# Designing a minibinder against V-type proton ATPase subunit E 2-like

One target phenylalanine, at the far end of a helical stretch, draws a whole cluster of binder side chains around itself. It belongs to V-type proton ATPase subunit E 2-like, from Euteleostomi, and the starting binder is an 86-residue minibinder with four helices.

Target sequence: MGPQQRSAIEKVLGVYQGLLDKLVLQGLLRLLEPVVIIRCRPQDLLLVEAAVLKAIPEYMAVSHKCVEVQVDQEVHLSMNAAGGVEVYSGNQRIKVSNTLESRLDLLAQQKMPEIRKALFGANANRKFFI

Starting binder: HEEKEFGNLSEEDVEIGIGVLIAKLSGGDPSVLDHFSRDEIEMLKEIVENAVKYLREKAERSGSEIDYRLLRLFERIYEIIKERLQ

That phenylalanine is target Phe120, contacted by binder Phe36, Glu40, Met43, Leu44 and Ile47. Binder helix 1 lies against target residues including Val15, Tyr16 and Leu104, while helices 3 and 4 reach target Leu13 and Leu47. Nothing here is measured: all structures and binding effects are computational predictions. Each step makes its substitutions in the best binder design so far.

## Helix 4 and the Phe120 cluster

Step 1 is L9F/R69F, a variant thought to leave the binder less able to bind the target. Position 9, in the N-terminal loop, has no stable contact as either residue. On helix 4, Phe69 keeps the contact Arg69 makes with target Gln43 and adds Leu46, but binder Phe36 loses target Leu119. The added hydrophobic contact brings no net gain, and the starting design stays.

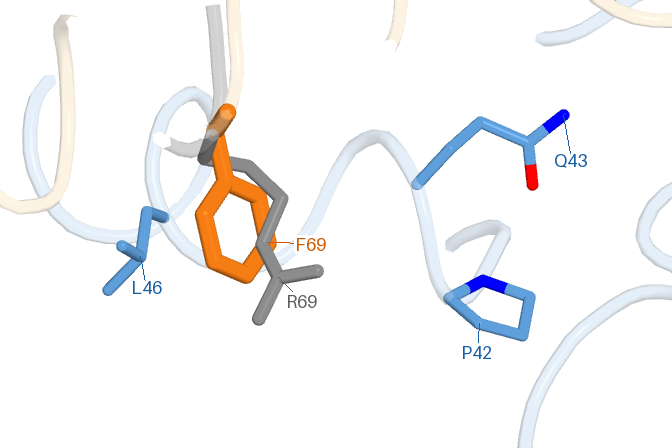
R69F beside target Pro42, Gln43 and Leu46, with the old side chain gray, the new one orange and target residues blue. Each close-up shows one of several predicted models, with close polar atoms joined by dashes; the description keeps to bonds found in a majority of the models.

In step 2, the F36N/A51S form is predicted to perform worse than the best design so far, and it cannot be placed reliably on the target. Loop residue Phe36 normally rests against target Met112, Leu119 and Phe120, whereas Ala51 on helix 3 only grazes Ile9 and Leu13. A small polar asparagine is probably a poor cover for that greasy patch, though the serine may also contribute. Both are dropped.

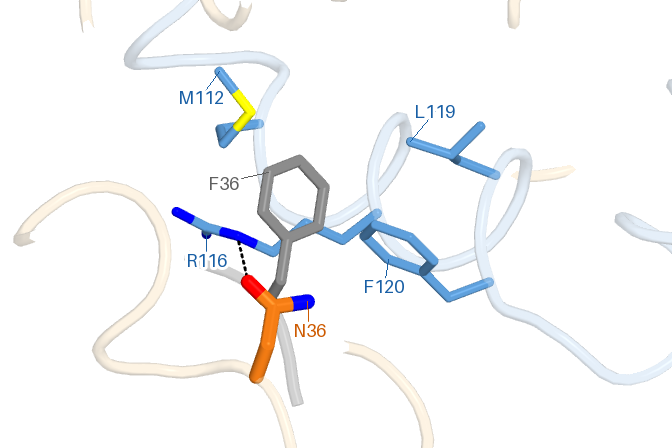
F36N with target Met112, Arg116, Leu119 and Phe120.

## Helix 1 and its surroundings

The V14T/E15D/I66V change of step 3 seems to help predicted binding greatly. On helix 1, Thr14 keeps valine's contacts with target Glu114 and Ile115. Glu15 only skims target Val15 and Lys22, but the shorter Asp15 settles against Val15 and forms a salt bridge with Lys11. Position 66 on helix 4 remains a light contact.

Elsewhere, binder Lys24 gains a salt bridge with target Asp105, and binder Ile18 trades target Leu119 for Ile115. A better-placed acid at 15 is a plausible cause, but its effect is not isolated. All three substitutions are carried forward.

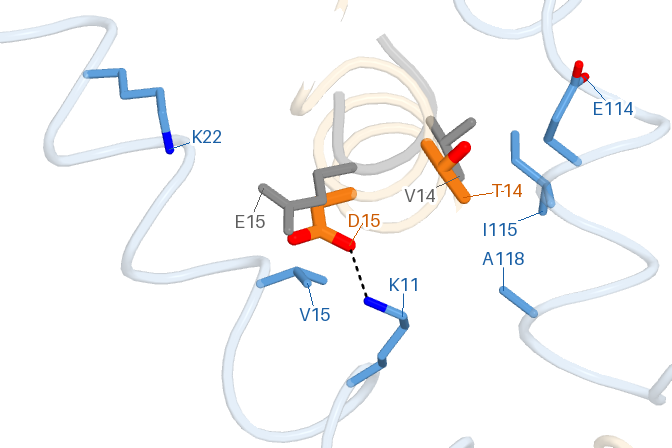
V14T and E15D with target Lys11, Val15, Lys22, Glu114 and Ile115.

Step 4, I16K/A23L, has predicted affinity sharply diminished versus the best design so far, and no dependable pose emerges. Before the change, Ile16 contacts target Leu19, and Ala23 sits against Tyr16 with its backbone hydrogen-bonded to Arg41. Lysine brings a charge to a hydrophobic contact, and leucine adds bulk where the backbone comes close to the target. Either could be responsible, and neither is kept.

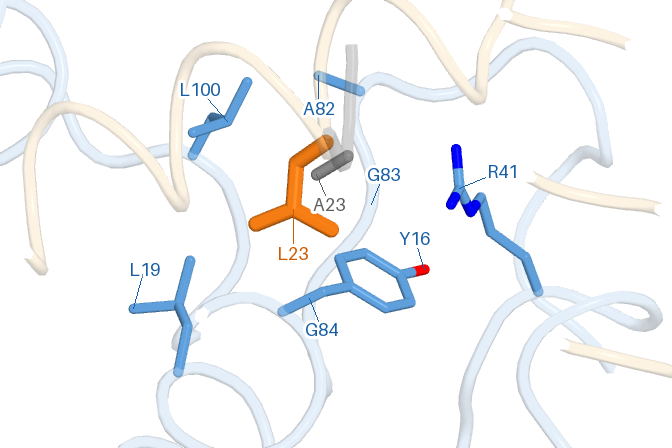
A23L among target Tyr16, Leu19, Arg41, Ala82 and Leu100.

The K24A/L70M variant of step 5 is expected to bind the target better. Lys24 gives up target Ala82 and its salt bridge with Asp105, and the alanine lies against Leu104 instead. Met70 on helix 4 contacts target Leu47, as leucine does. Binder Val20 shifts from target Ala108 to Arg103 and Leu107, which suggests that a small residue at 24 lets helix 1 seat differently. The pair is carried forward, with the credit undivided.

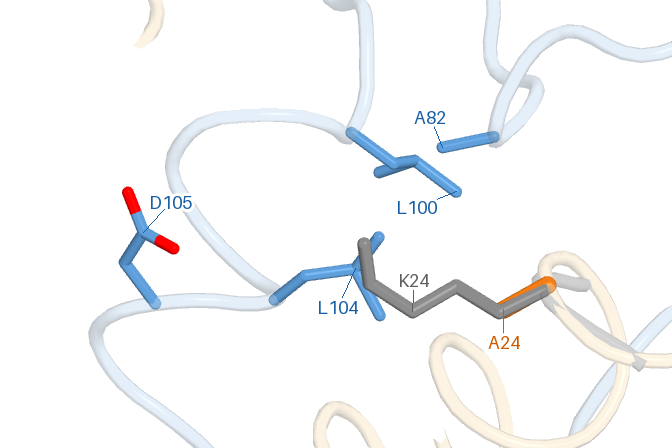
K24A with target Ala82, Leu100, Leu104 and Asp105.

In step 6, G7W/I18F/L21F performs far worse than the best design so far in the prediction, leaving the binding geometry uncertain. Ile18 normally fits among target Lys11, Val15 and Ile115. Leu21 lightly touches target Leu107 and Leu119, and loop residue Gly7 brushes Arg30. Three new aromatic rings may be more than these spaces can hold. All are discarded.

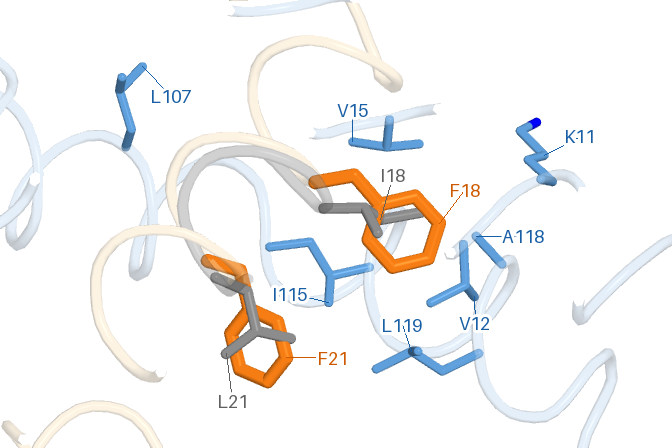
I18F and L21F with target Lys11, Val15, Leu107, Ile115 and Leu119.

The T14V/D15E/I18M change of step 7 seems to hurt modelled binding badly. Val14 still contacts target Glu114, but Glu15 loses the salt bridge to Lys11, and Met18 exchanges isoleucine's partners for target Val12. The pose shifts, with binder Tyr54 gaining target Arg6, Ile9 and Glu10 while binder Ile22, Glu46 and Ile47 lose contacts. This fits a preference for aspartate at 15, although the methionine could equally be the cause. The variant is set aside.

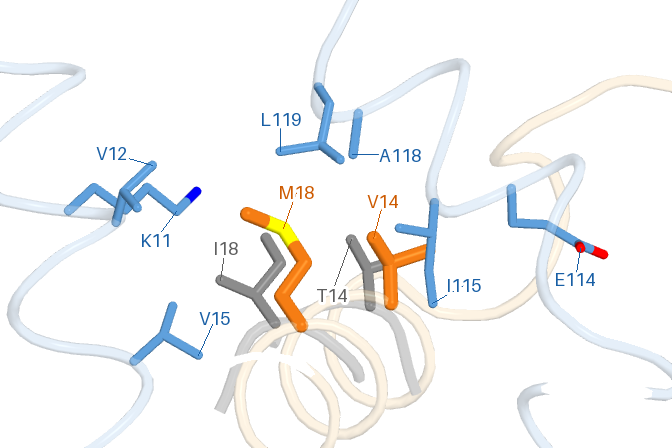
I18M and T14V with target Lys11, Val12, Val15, Glu114 and Ile115.

## The N-terminal loop and peripheral contacts

Step 8 is E2A/E3D, with predicted affinity about level with the best design so far. Glu2 makes backbone hydrogen bonds with target Arg93 and Lys95, and Glu3 leans on Lys95. Neither replacement holds a lasting contact, so these interactions appear dispensable. The substitutions are not adopted.

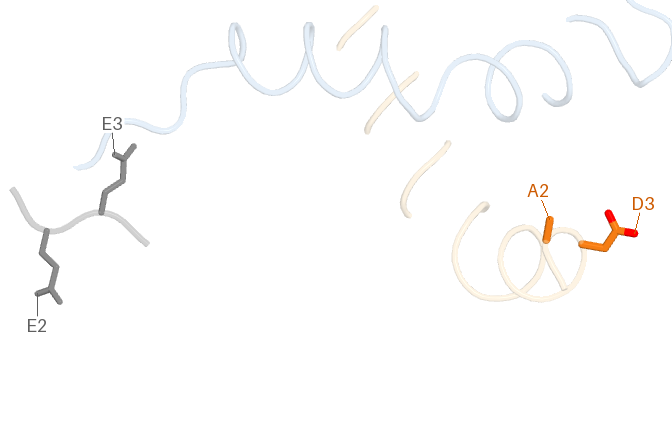
E3D and E2A, with the old binder laid onto the new pose and no target residue near enough to draw.

The E3D/V66A variant of step 9 is thought to weaken binding. Asp3 again lets go of target Lys95. Val66 lightly touches target Leu46 and Leu47, whereas alanine reaches only Leu46. Because E3D is tolerated alongside E2A, suspicion falls on the smaller side chain at 66, though such faint contacts explain little. Val66 and Glu3 stay.

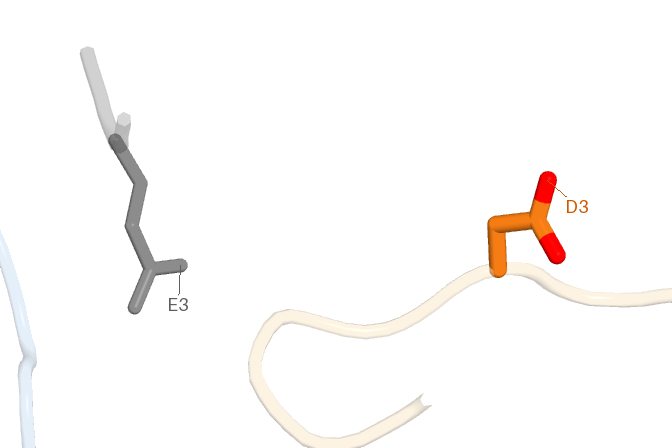
E3D, with the old binder laid onto the new pose and no target residue within drawing range.

In step 10, the K4D/D13E form is computed to outperform the best design so far. Asp4 loses the backbone hydrogen bonds from Lys4 to target Lys95 and Ser97. On helix 1, Asp13 hardly reaches target Lys111, but glutamate, one methylene longer, forms a salt bridge with it. Binder Val66 also gains target Ala50, while Val20 loses Leu107. The salt bridge is the likeliest explanation, though it is not tested alone. Both substitutions are carried forward.

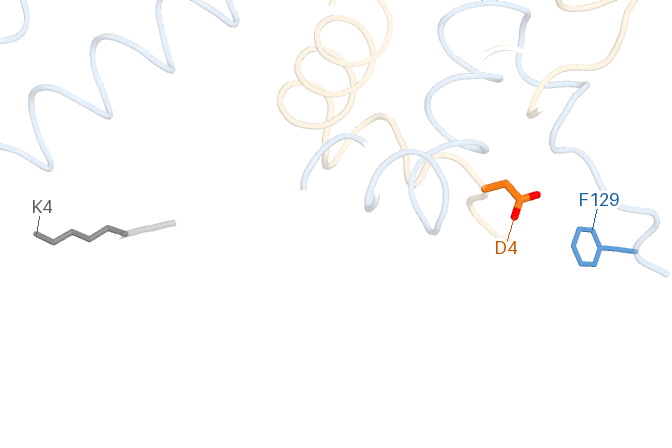
K4D near target Phe129, with the old binder laid onto the new pose.

## The ends of helix 1

The E12D/G27L change of step 11 seems to do heavy damage to predicted binding, and no trustworthy pose results. Glu12 normally forms a salt bridge with target Lys22, which a shorter acid may not reach. Gly27 lies close to target Arg41, Gln43 and the Met79–Ala81 loop, where leucine may not fit. The pair is dropped.

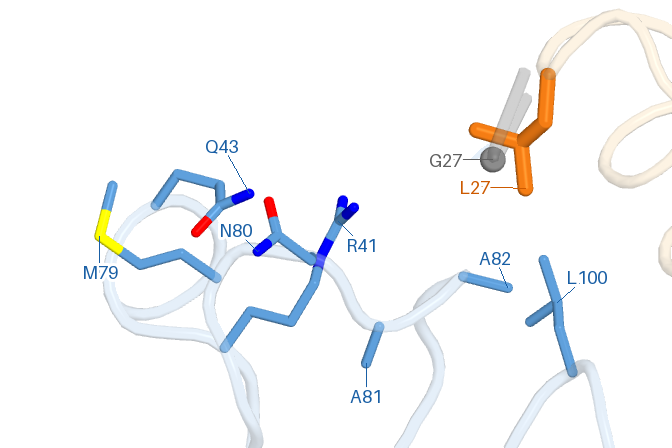
G27L with target Arg41, Gln43, Met79, Asn80 and Ala81.

Step 12, E12N/F36Y/L44Q, has computed affinity far below the best design so far, again without a reliable pose. Asn12 has no charge to pair with target Lys22. Phe36 and helix 3 residue Leu44 both contact target Phe120, and their replacements bring a hydroxyl and an amide to that cluster. Burying those polar groups could be costly, but the three effects cannot be separated. None is kept.

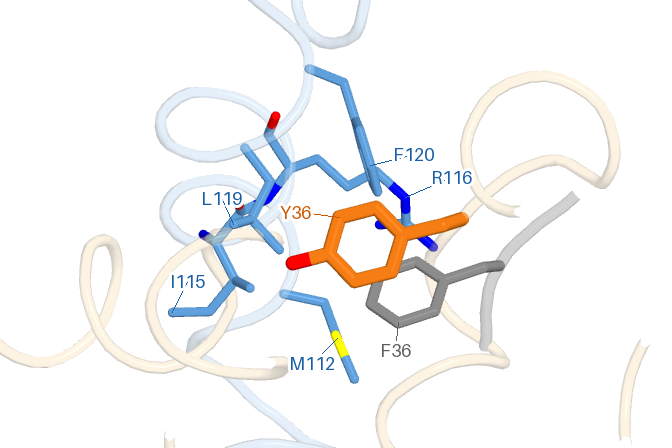
F36Y near target Met112, Arg116 and Phe120, with the variant laid onto the earlier design's pose.

The E12Q/A24M variant of step 13 is expected to be less able to bind. Gln12 has glutamate's length without its charge, and the salt bridge with target Lys22 fades to a slight touch. Met24 keeps target Leu104 and adds Ala82, while binder Val20 exchanges target Arg103 for Leu100. Lost charge pairing or extra bulk at 24 could each account for the result. Glu12 and Ala24 stay.

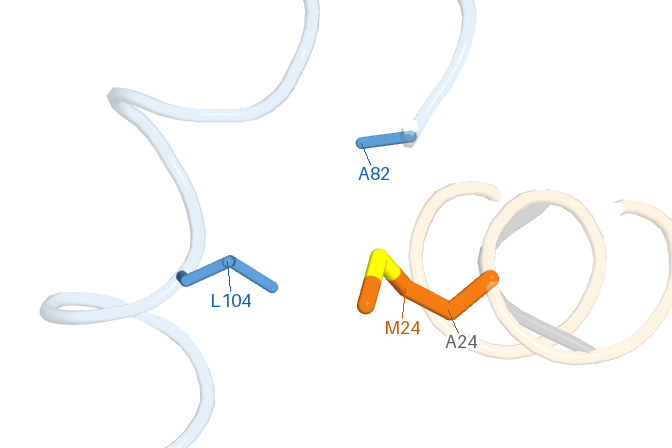
A24M with target Ala82 and Leu104.

## Helices 3 and 4

In step 14, the F6R/Y54E form is predicted to perform on a par with the best design so far. Loop position 6 has no stable target contact before or after. On helix 3, Glu54 preserves tyrosine's contact with target Leu13 and adds a salt bridge to target Arg6. The ring appears replaceable, and the new charge pair brings no evident gain. Neither substitution is adopted.

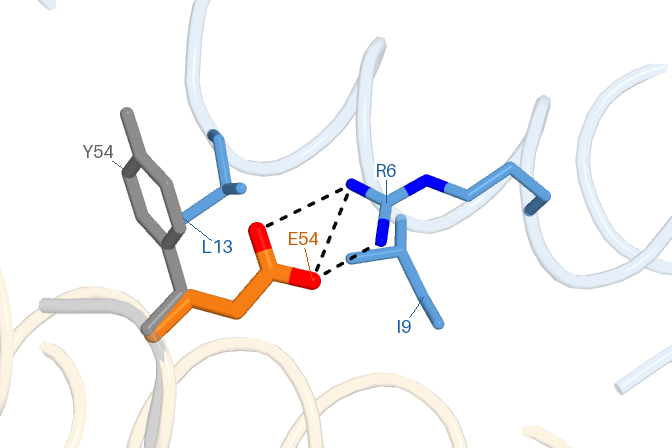
Y54E with target Arg6, Ile9 and Leu13.

The A51S/R69N/L73Y change of step 15 seems to hurt predicted binding severely. Ser51 still contacts target Leu13, while Asn69 keeps Leu46 but loses Leu47. Tyr73 retains leucine's contact with target Tyr16, adds Leu47 and hydrogen-bonds to Arg41 and Asp44. However, binder Met70 loses target Leu47, Val66 loses Ala50 and Ile47 loses Val12. The new hydrogen bonds may come at the expense of helix 4's hydrophobic fit. All three are discarded.

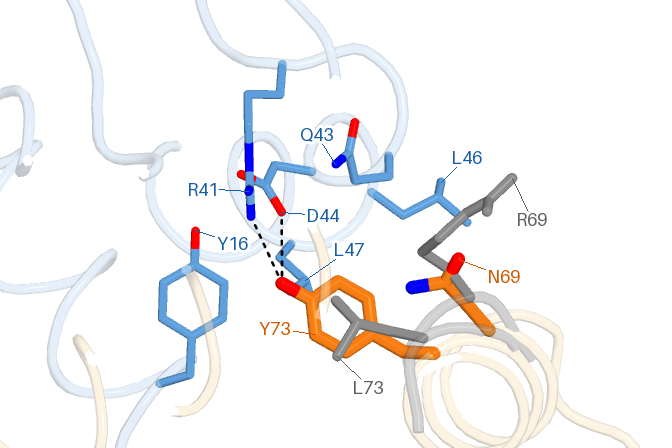
L73Y and R69N with target Tyr16, Arg41, Asp44, Leu46 and Leu47.

## The Lys111 and Leu104 face

Step 16, E13Y/A24L, has predicted affinity greatly diminished versus the best design so far. Tyr13 loses the salt bridge with target Lys111 and finds no regular partner. Leu24 contacts target Ala82 as well as Leu104, but binder Val20 loses both Arg103 and Leu104. As with methionine, bulk at 24 may dislodge Val20, although the lost salt bridge could matter as much. The pair is not kept.

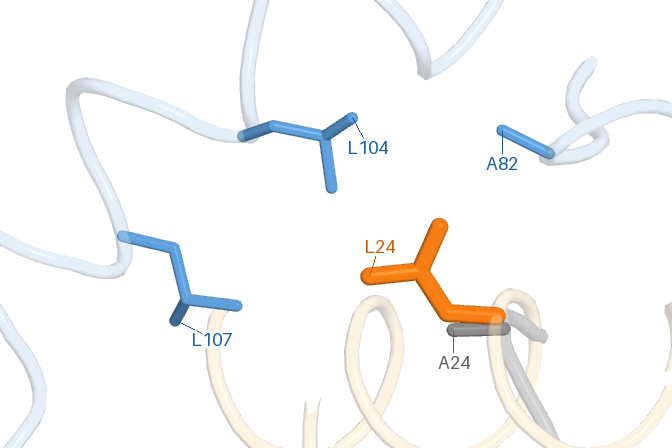
A24L with target Ala82, Leu104 and Leu107.

## The resulting complex

The best design overall comes from step 10 and carries K4D/D13E/V14T/E15D/K24A/I66V/L70M. It is predicted to bind far better than the starting design, with a confidently modelled interface.

Final binder: HEEDEFGNLSEEETDIGIGVLIAALSGGDPSVLDHFSRDEIEMLKEIVENAVKYLREKAERSGSEVDYRMLRLFERIYEIIKERLQ

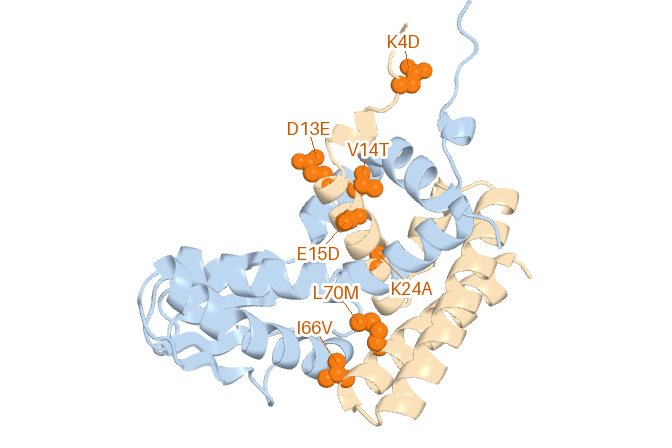
The whole final complex, with the target pale blue, the binder pale orange and side chains that differ from the start as orange spheres.

## What this target wants from a binder

Every step combines substitutions, so these preferences are inferences. The predictions favor acids of suitable length on binder helix 1: Glu12 for target Lys22, Glu13 for Lys111 and Asp15 for Lys11. Between and beyond them, they favor aliphatic Ile16, Ile18, Val20 and Ile22, and small Ala23, Ala24 and Gly27 where the binder approaches target Tyr16, Leu104 and Arg41.

Around target Phe120, the predictions favor hydrophobic binder residues Phe36, Met43, Leu44 and Ile47, with Glu40 pairing with target Arg116. On helix 4, binder Val66, Arg69, Met70 and Leu73 cover target Ala50, Leu46, Leu47 and Tyr16. Binder positions 2, 3, 6 and 54 appear more forgiving.

The predictions argue against polar groups in the Phe120 cluster, extra bulk along helix 1's contact face, and shortening or neutralizing the glutamates at 12 and 13. They give no consistent reward for a new hydrogen bond or salt bridge, particularly when existing hydrophobic contacts are lost along with it.